Mutating a minibinder against an archaeal ribosomal protein

The target was the ribosomal protein eL8/eL30/eS12/Gadd45 domain-containing protein from Candidatus Woesearchaeota archaeon, or possibly one domain of it.

Target sequence: MVAITTVIKDKKKLVFGKAETLRILKEGKLAEVFLTTNLNDKESYKRLAALTDTKVNVIKQTNDELGALCRKPYAISIIGLKK

Starting minibinder: NSGLSDEEKLELFAETGDDSILEDVEWGEVYAASYRAVKAFEKGDYDEIIRLASESDELDDAVEDAVNKYIRYRSKGFTPLDVILWRLRRVENQ

A model of the two together, with the target as the first chain:
Amino acid sequence: MVAITTVIKDKKKLVFGKAETLRILKEGKLAEVFLTTNLNDKESYKRLAALTDTKVNVIKQTNDELGALCRKPYAISIIGLKK
Amino acid sequence: NSGLSDEEKLELFAETGDDSILEDVEWGEVYAASYRAVKAFEKGDYDEIIRLASESDELDDAVEDAVNKYIRYRSKGFTPLDVILWRLRRVENQ
């Protein structure tokens, strides 16, 4: 399991949130995507990631916990790591 | 608004609808859009929620989270203001 706390240290390559991450995932520009444990419908994201050769990580954090780790005042359900 | 805490500024914003109160509050735009989205949800004005969420990728996530929090906790007496106060208190405790 990839430690999410290590991943978020490299802010230059990070993409935050459903809208931005989905857009960049569809463009094929993500190396990895990180799905929170309480994300609904993880399977549709896994399928899209498979079509774009993007590695999928399901992390142990909830969207509230991920938002706090990213220092946002709102929950974050997904983040991406750019190629 | 000089001399008010961020919490007092959010309370005053909710009473007056005046965004300028939040100009010096970190994340003020997020709180304002989130509050308005929850108020719009109460009215069934889903077009307004979509408009607020479309202003940026950050607001898309913030508005979704705010409405979801309100839905989850309104049966326990949470108001639209409580949603943004809860967020502020989390930030201040980090």

Every structure and binding outcome here is a computational prediction, not a measured result.

Trial 1. D57Y/D60F/D65Y ranked far lower than the starting design, which remained the template, the running best on which mutations were made. In the binder's helix 5, D57 had formed a salt bridge with target R23, D60 had rested against target A19, and D65 had hydrogen-bonded to the backbone of target A75. The variant could not be placed reliably, perhaps because bulky rings were poor substitutes for these small acids.

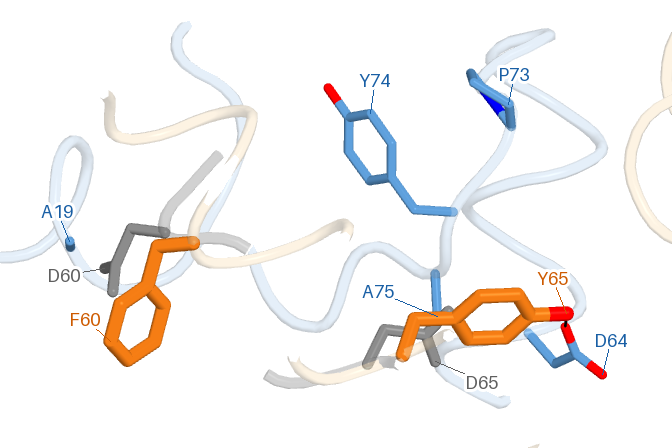
D65Y and D60F near target A19, D64, Y74 and A75, with old side chains gray, new ones orange and target residues blue. The close-ups each come from a single predicted structure, whose polar contacts are dashed; the text counts only contacts that most of the models share.

Trial 2. Y31V/E58N/A62S was predicted to diminish binding greatly. Binder Y31 had leaned on target P73 and binder A62 on target Y74, while binder E58 had paired with target K72 and hydrogen-bonded to target Y74. No trustworthy pose emerged. Neutral asparagine cannot form a salt bridge, which may have been part of the cost.

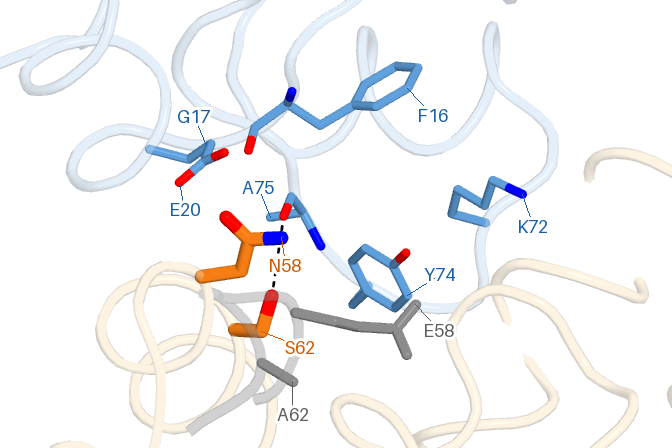
E58N and A62S beside target K72, Y74 and A75.

Trial 3. With E64Y/D65I/R90H, predicted affinity fell steeply. The mutations removed the binder acids that had engaged target K18 and the backbone of target A75, along with an arginine that only grazed the target. The lost polar links were plausible causes, although the new complex was too uncertain to interpret.

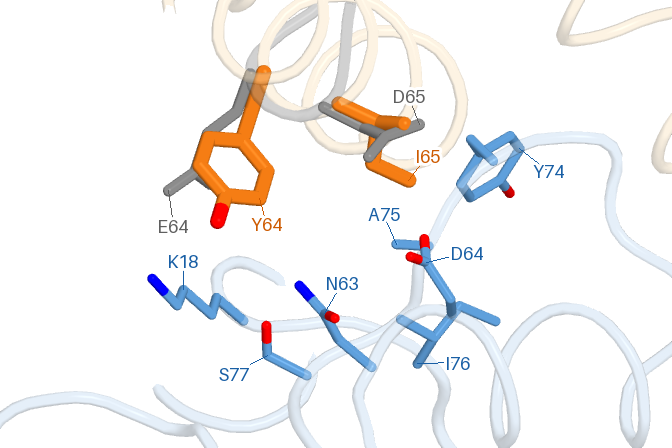
E64Y and D65I laid onto the earlier design's pose, near target K18, D64, Y74 and A75.

Trial 4. E58L/D61Y/D65W was predicted to be very harmful. All three binder acids had lain against target Y74, and each had made a hydrogen bond, binder D61 to the backbone of target K18. The variant found no dependable position, suggesting that hydrophobic bulk could not replace this polar network.

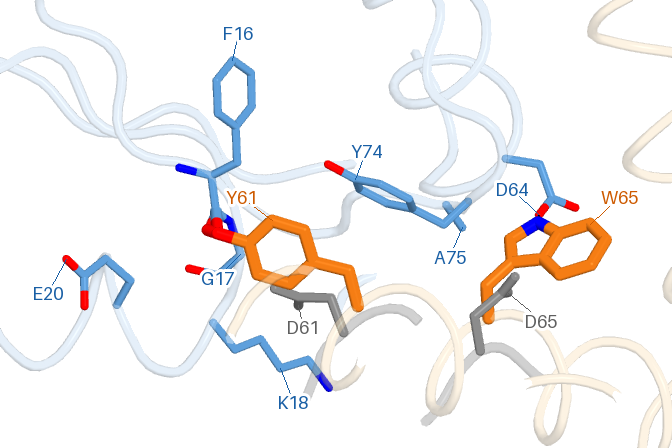
D61Y and D65W with target G17, K18, Y74 and A75.

Trial 5. E58W/K69N/R90N ranked far below the template. Binder E58 and K69 had formed salt bridges with target K72 and D64, respectively, and neither replacement carried a charge. That may explain the drop, but the variant's contacts were unresolved.

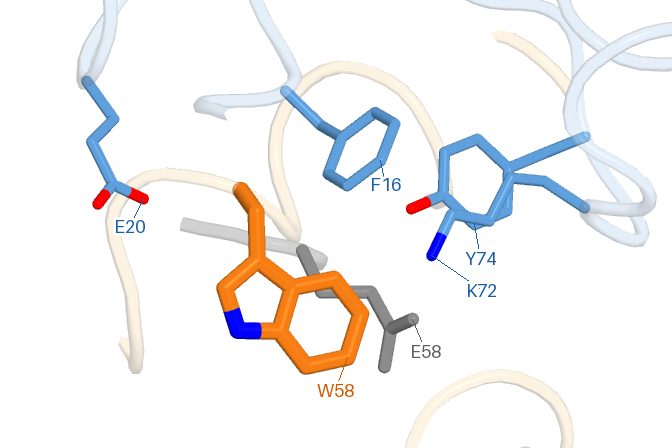
E58W near target F16, E20, K72 and Y74.

Trial 6. Y31I/D61L/R87F was predicted to be harmless, ranking about level with the template, which was kept. Binder I31 lost contact with target P73. Binder L61 and F87 gave up hydrogen bonds to the target backbone, but the leucine sat against target F16 and Y74, and the phenylalanine against target P73 and Y74. Nonpolar packing may have offset the losses, which included binder D57's salt bridge to target R23.

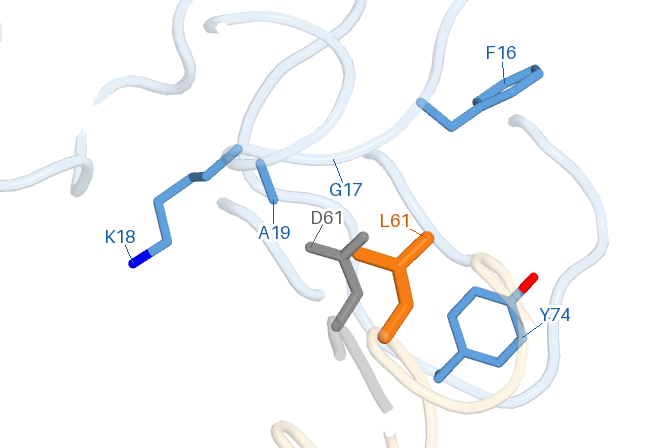
D61L among target F16, G17, K18 and Y74.

Trial 7. Predicted affinity fell with D61S/K69Q/V91F. Binder S61 still touched target Y74 but made no hydrogen bond to the target backbone, and binder Q69 lost the salt bridge to target D64. Binder F91 reached target K72 as well as P73, apparently too little to compensate.

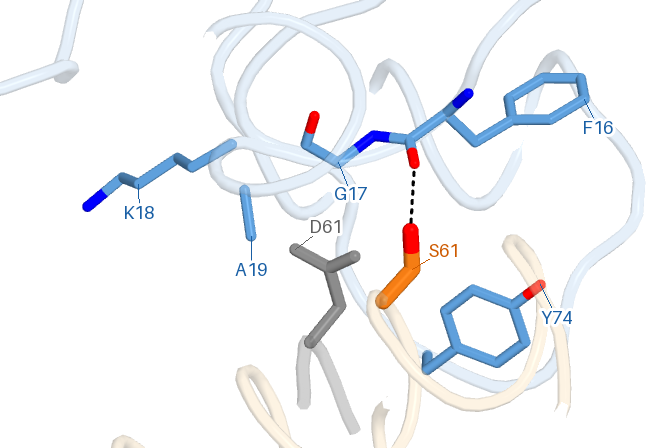
D61S beside target G17, K18 and Y74.

Trial 8. W27Y/E58D ranked lower. Binder W27, in a loop, had covered target K72 and P73, and binder E58 had engaged target K72 and Y74. Both mutations kept the general chemistry in a smaller side chain. Shorter reach was a possible cause, but the pose was uncertain and neither mutation could be singled out.

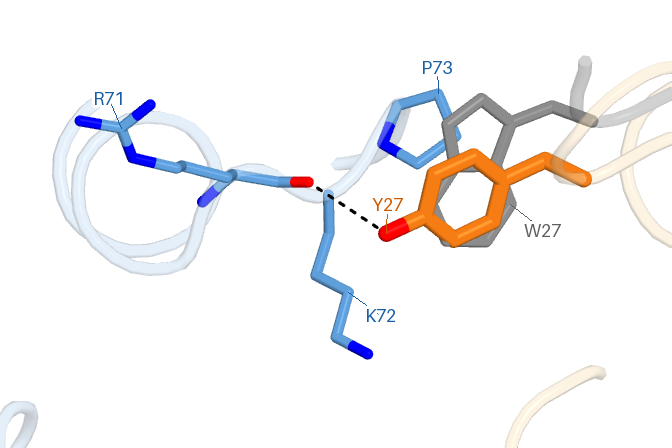
W27Y next to target R71, K72 and P73.

Trial 9. A62V/D65Y was predicted to diminish binding sharply. Both binder positions had sat against target Y74, so larger side chains may have crowded it while also costing the hydrogen bond to target A75. There was no reliable structure to confirm this.

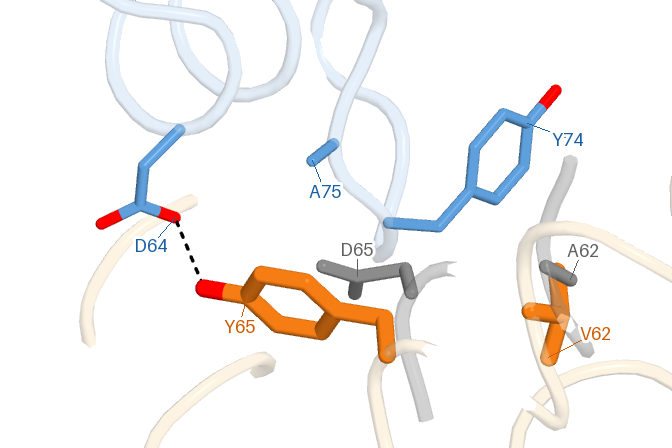
D65Y and A62V with target D64, Y74 and A75.

Trial 10. V30E/E58Q/V91E ranked much lower and left the binding arrangement unclear. Binder V91 had rested on target P73, with binder V30 just brushing it. Charges probably suited that nonpolar ring poorly, and neutralizing binder E58 removed the charge partner of target K72.

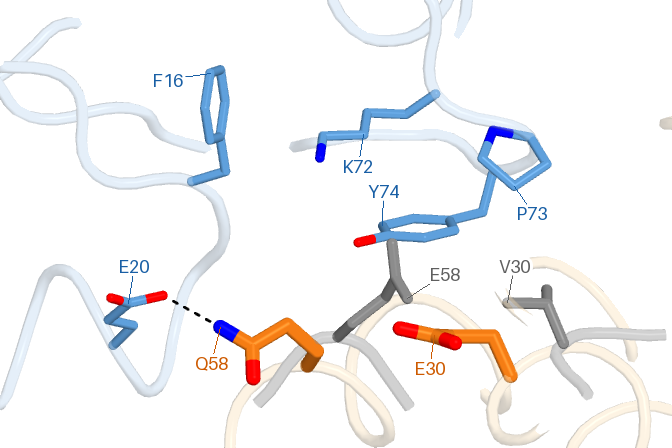
E58Q and V30E near target K72, P73 and Y74.

Trial 11. For D61W/A62Y/E64Y, predicted affinity fell a long way. The original binder residues had fitted against target G17, K18 and Y74. The variant could not be positioned with confidence, and one possibility is that the large rings kept helix 5 from approaching the target.

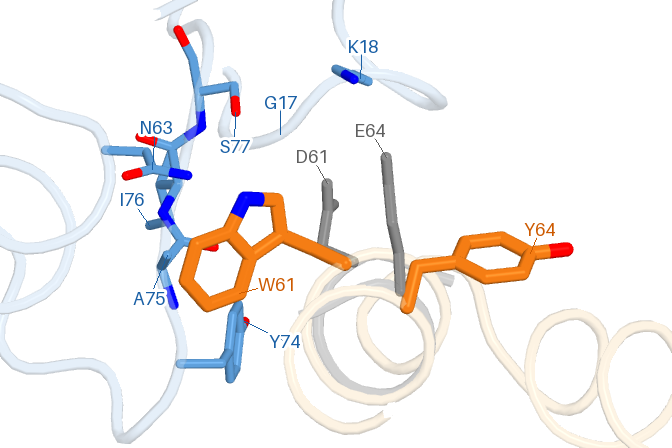
D61W and E64Y laid onto the earlier design's pose, beside target G17, K18 and Y74.

Trial 12. D61N/W86Y/R87Q was predicted to boost binding and became the template. Binder N61 stayed against target Y74 and hydrogen-bonded to the backbone of target F16 instead of K18. Unlike aspartate, an amide can donate a hydrogen bond, which may suit this strand. In the binder's helix 6, Y86 grazed target D64 and Q87 kept only its packing against target P73. Binder R90 took over hydrogen bonding to that proline's backbone and settled against it. The gain could not be assigned to any one mutation.

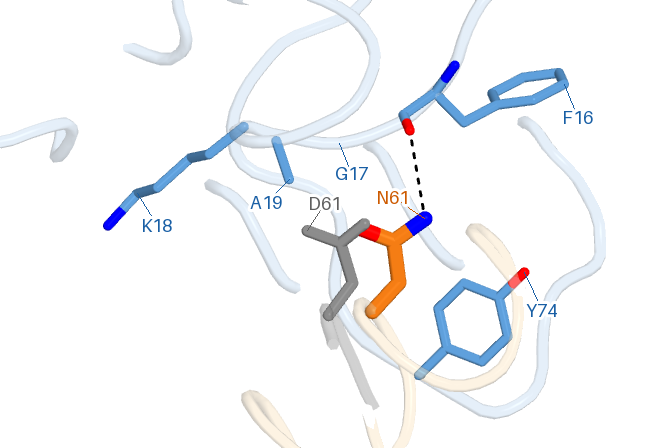
D61N with target F16, G17, K18 and Y74.

Trial 13. D60Y/A62L/R90K ranked far lower than the new template. Binder R90 had been linking target D64 and P73 through a salt bridge and backbone hydrogen bonds. Lysine keeps the charge but lacks arginine's broad hydrogen-bonding head. Crowding of target Y74 by binder L62, or of target A19 by binder Y60, was also possible, as no clear pose emerged.

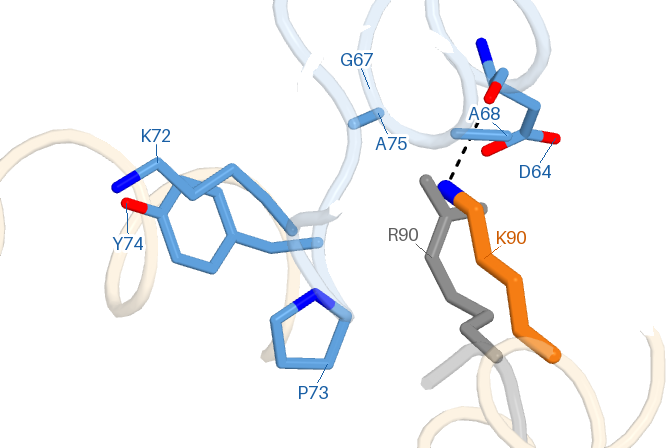
R90K among target D64, G67, A68, P73 and Y74.

Trial 14. Predicted affinity rose with N68E/R72W, and both mutations were carried forward. Neither binder position had made steady contact before; afterward, E68 only skimmed target N63 and W72 still made none. Elsewhere, binder Y86 gained a hydrogen bond to target D64 and binder R90 met target G67, while binder A62 slipped off target Y74. The mutated residues' own contacts did not explain the gain.

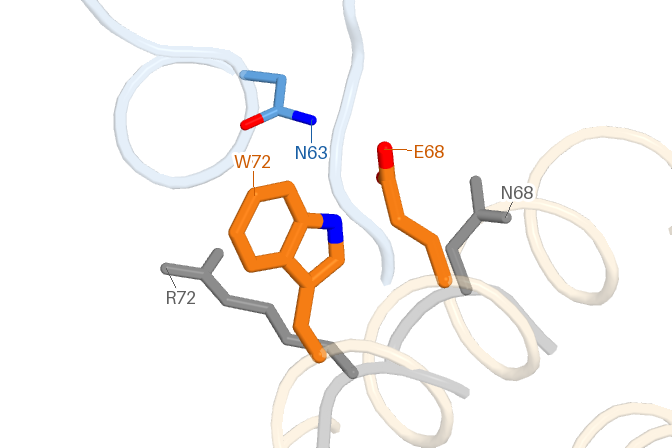
N68E and R72W with target N63.

Trial 15. D57N/E58D/D60E was predicted to be helpful and became the template. Binder D57 had paired with target R23 while sitting close to the like charge of target E20; neutral N57 instead hydrogen-bonded to the backbone of target F16. The longer binder E60 took over the bridge to target R23 and leaned on target A19, though it too lay near target E20. Binder D58 held on to target Y74 and restored the bridge to target K72, absent from the previous template, and binder E68 now paired with target K18. E58D had also been in the lower-ranked trial 8, so its effect may have depended on context or been outweighed by accompanying mutations.

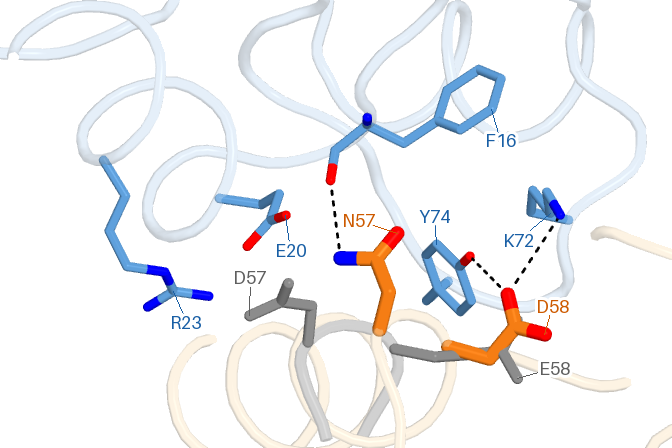
E58D and D57N near target F16, E20, R23, K72 and Y74.

Trial 16. V30I/N61G was predicted to diminish binding severely. Binder I30 extended its packing from target P73 to Y74, but binder G61 hardly reached that tyrosine, and both binder positions 57 and 61 lost their hydrogen bonds to target F16. Glycine also tends to destabilize helices, making it the likelier cause. New hydrogen bonds from binder R90 to the target backbone did not rescue the variant.

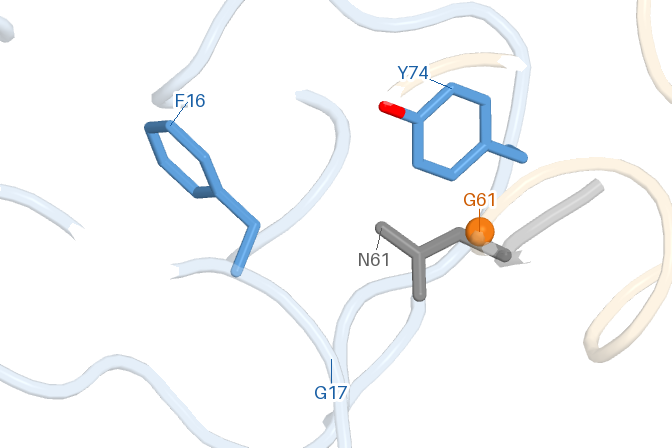
N61G beside target F16, G17 and Y74.

Trial 17. D58A/Q87N/Q94E ranked far lower. Binder N87 gained a hydrogen bond to the backbone of target P73, and binder E94 traded one with target A68 for a salt bridge with target R71. However, binder A58 lost the polar links to target K72 and Y74, binder N57 lost its bond to target F16, and binder R90 let go of target P73. These central losses seemed to outweigh the additions.

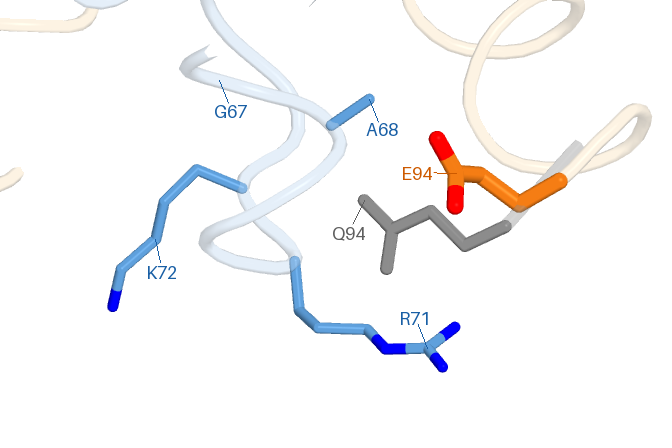
Q94E near target A68 and R71.

Trial 18. With D58Y/E64V/Y86K, predicted affinity fell sharply. Binder Y58 still lay against target Y74, but without the hydrogen bond or the salt bridge to target K72. Binder V64 lost target K18, and binder K86 failed to engage target D64 despite its opposite charge. Packing alone apparently could not replace those polar contacts.

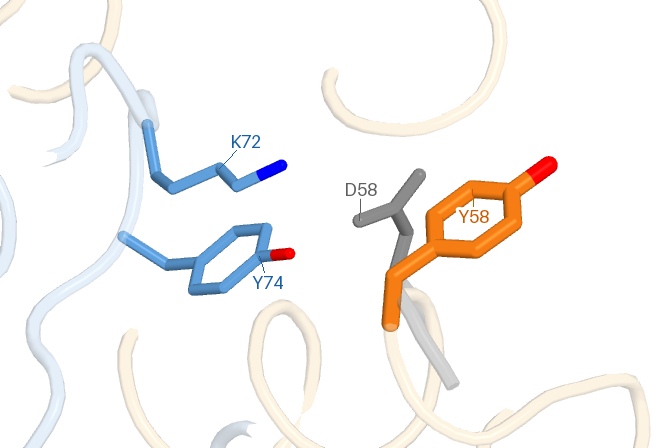
D58Y with target K72 and Y74.

The best design came from trial 15 and carried D57N/E58D/D60E/D61N/N68E/R72W/W86Y/R87Q. It ranked far higher than the start, and its interface was predicted with confidence.

Final sequence: NSGLSDEEKLELFAETGDDSILEDVEWGEVYAASYRAVKAFEKGDYDEIIRLASESNDLENAVEDAVEKYIWYRSKGFTPLDVILYQLRRVENQ

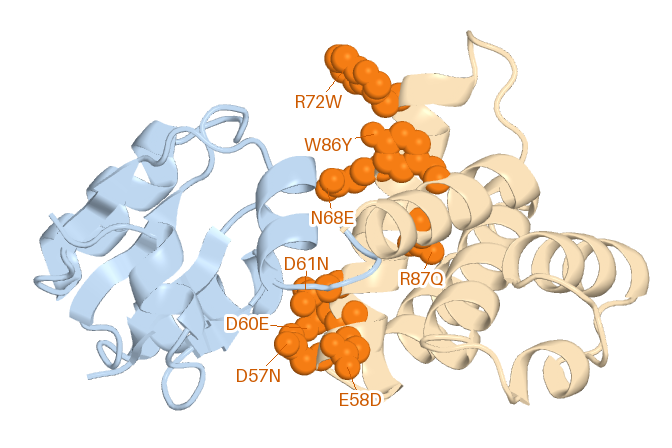
The whole final complex, with the target pale blue, the binder pale orange and side chains that differ from the start as orange spheres.

The predictions favored a binder that surrounded target P73 and Y74 with close packing and polar bonds. Binder W27, V30, Y31, Q87 and V91 enclosed the proline, while binder D58, N61, A62 and D65 lined the tyrosine. In helix 5, the preferred pattern was an acid at binder position 58 for target K72 and Y74, amides at 57 and 61 for the backbone of target F16, alanine at 62, and aspartate at 65 for the backbone of target A75. Around this center, binder E60 paired with target R23, binder E64 and E68 with target K18, and binder K69, Y86 and R90 with target D64.

The predictions disfavored variants that removed the acid at binder position 58, enlarged 62, put hydrophobic residues at 64 or 65, shrank 61 to serine or glycine, or placed acids beside target P73. Leucine at binder position 61 was tolerated, but every variant that added an aromatic ring between binder positions 57 and 65 ranked far lower. Because mutations always came in groups, these preferences are inferences from combinations.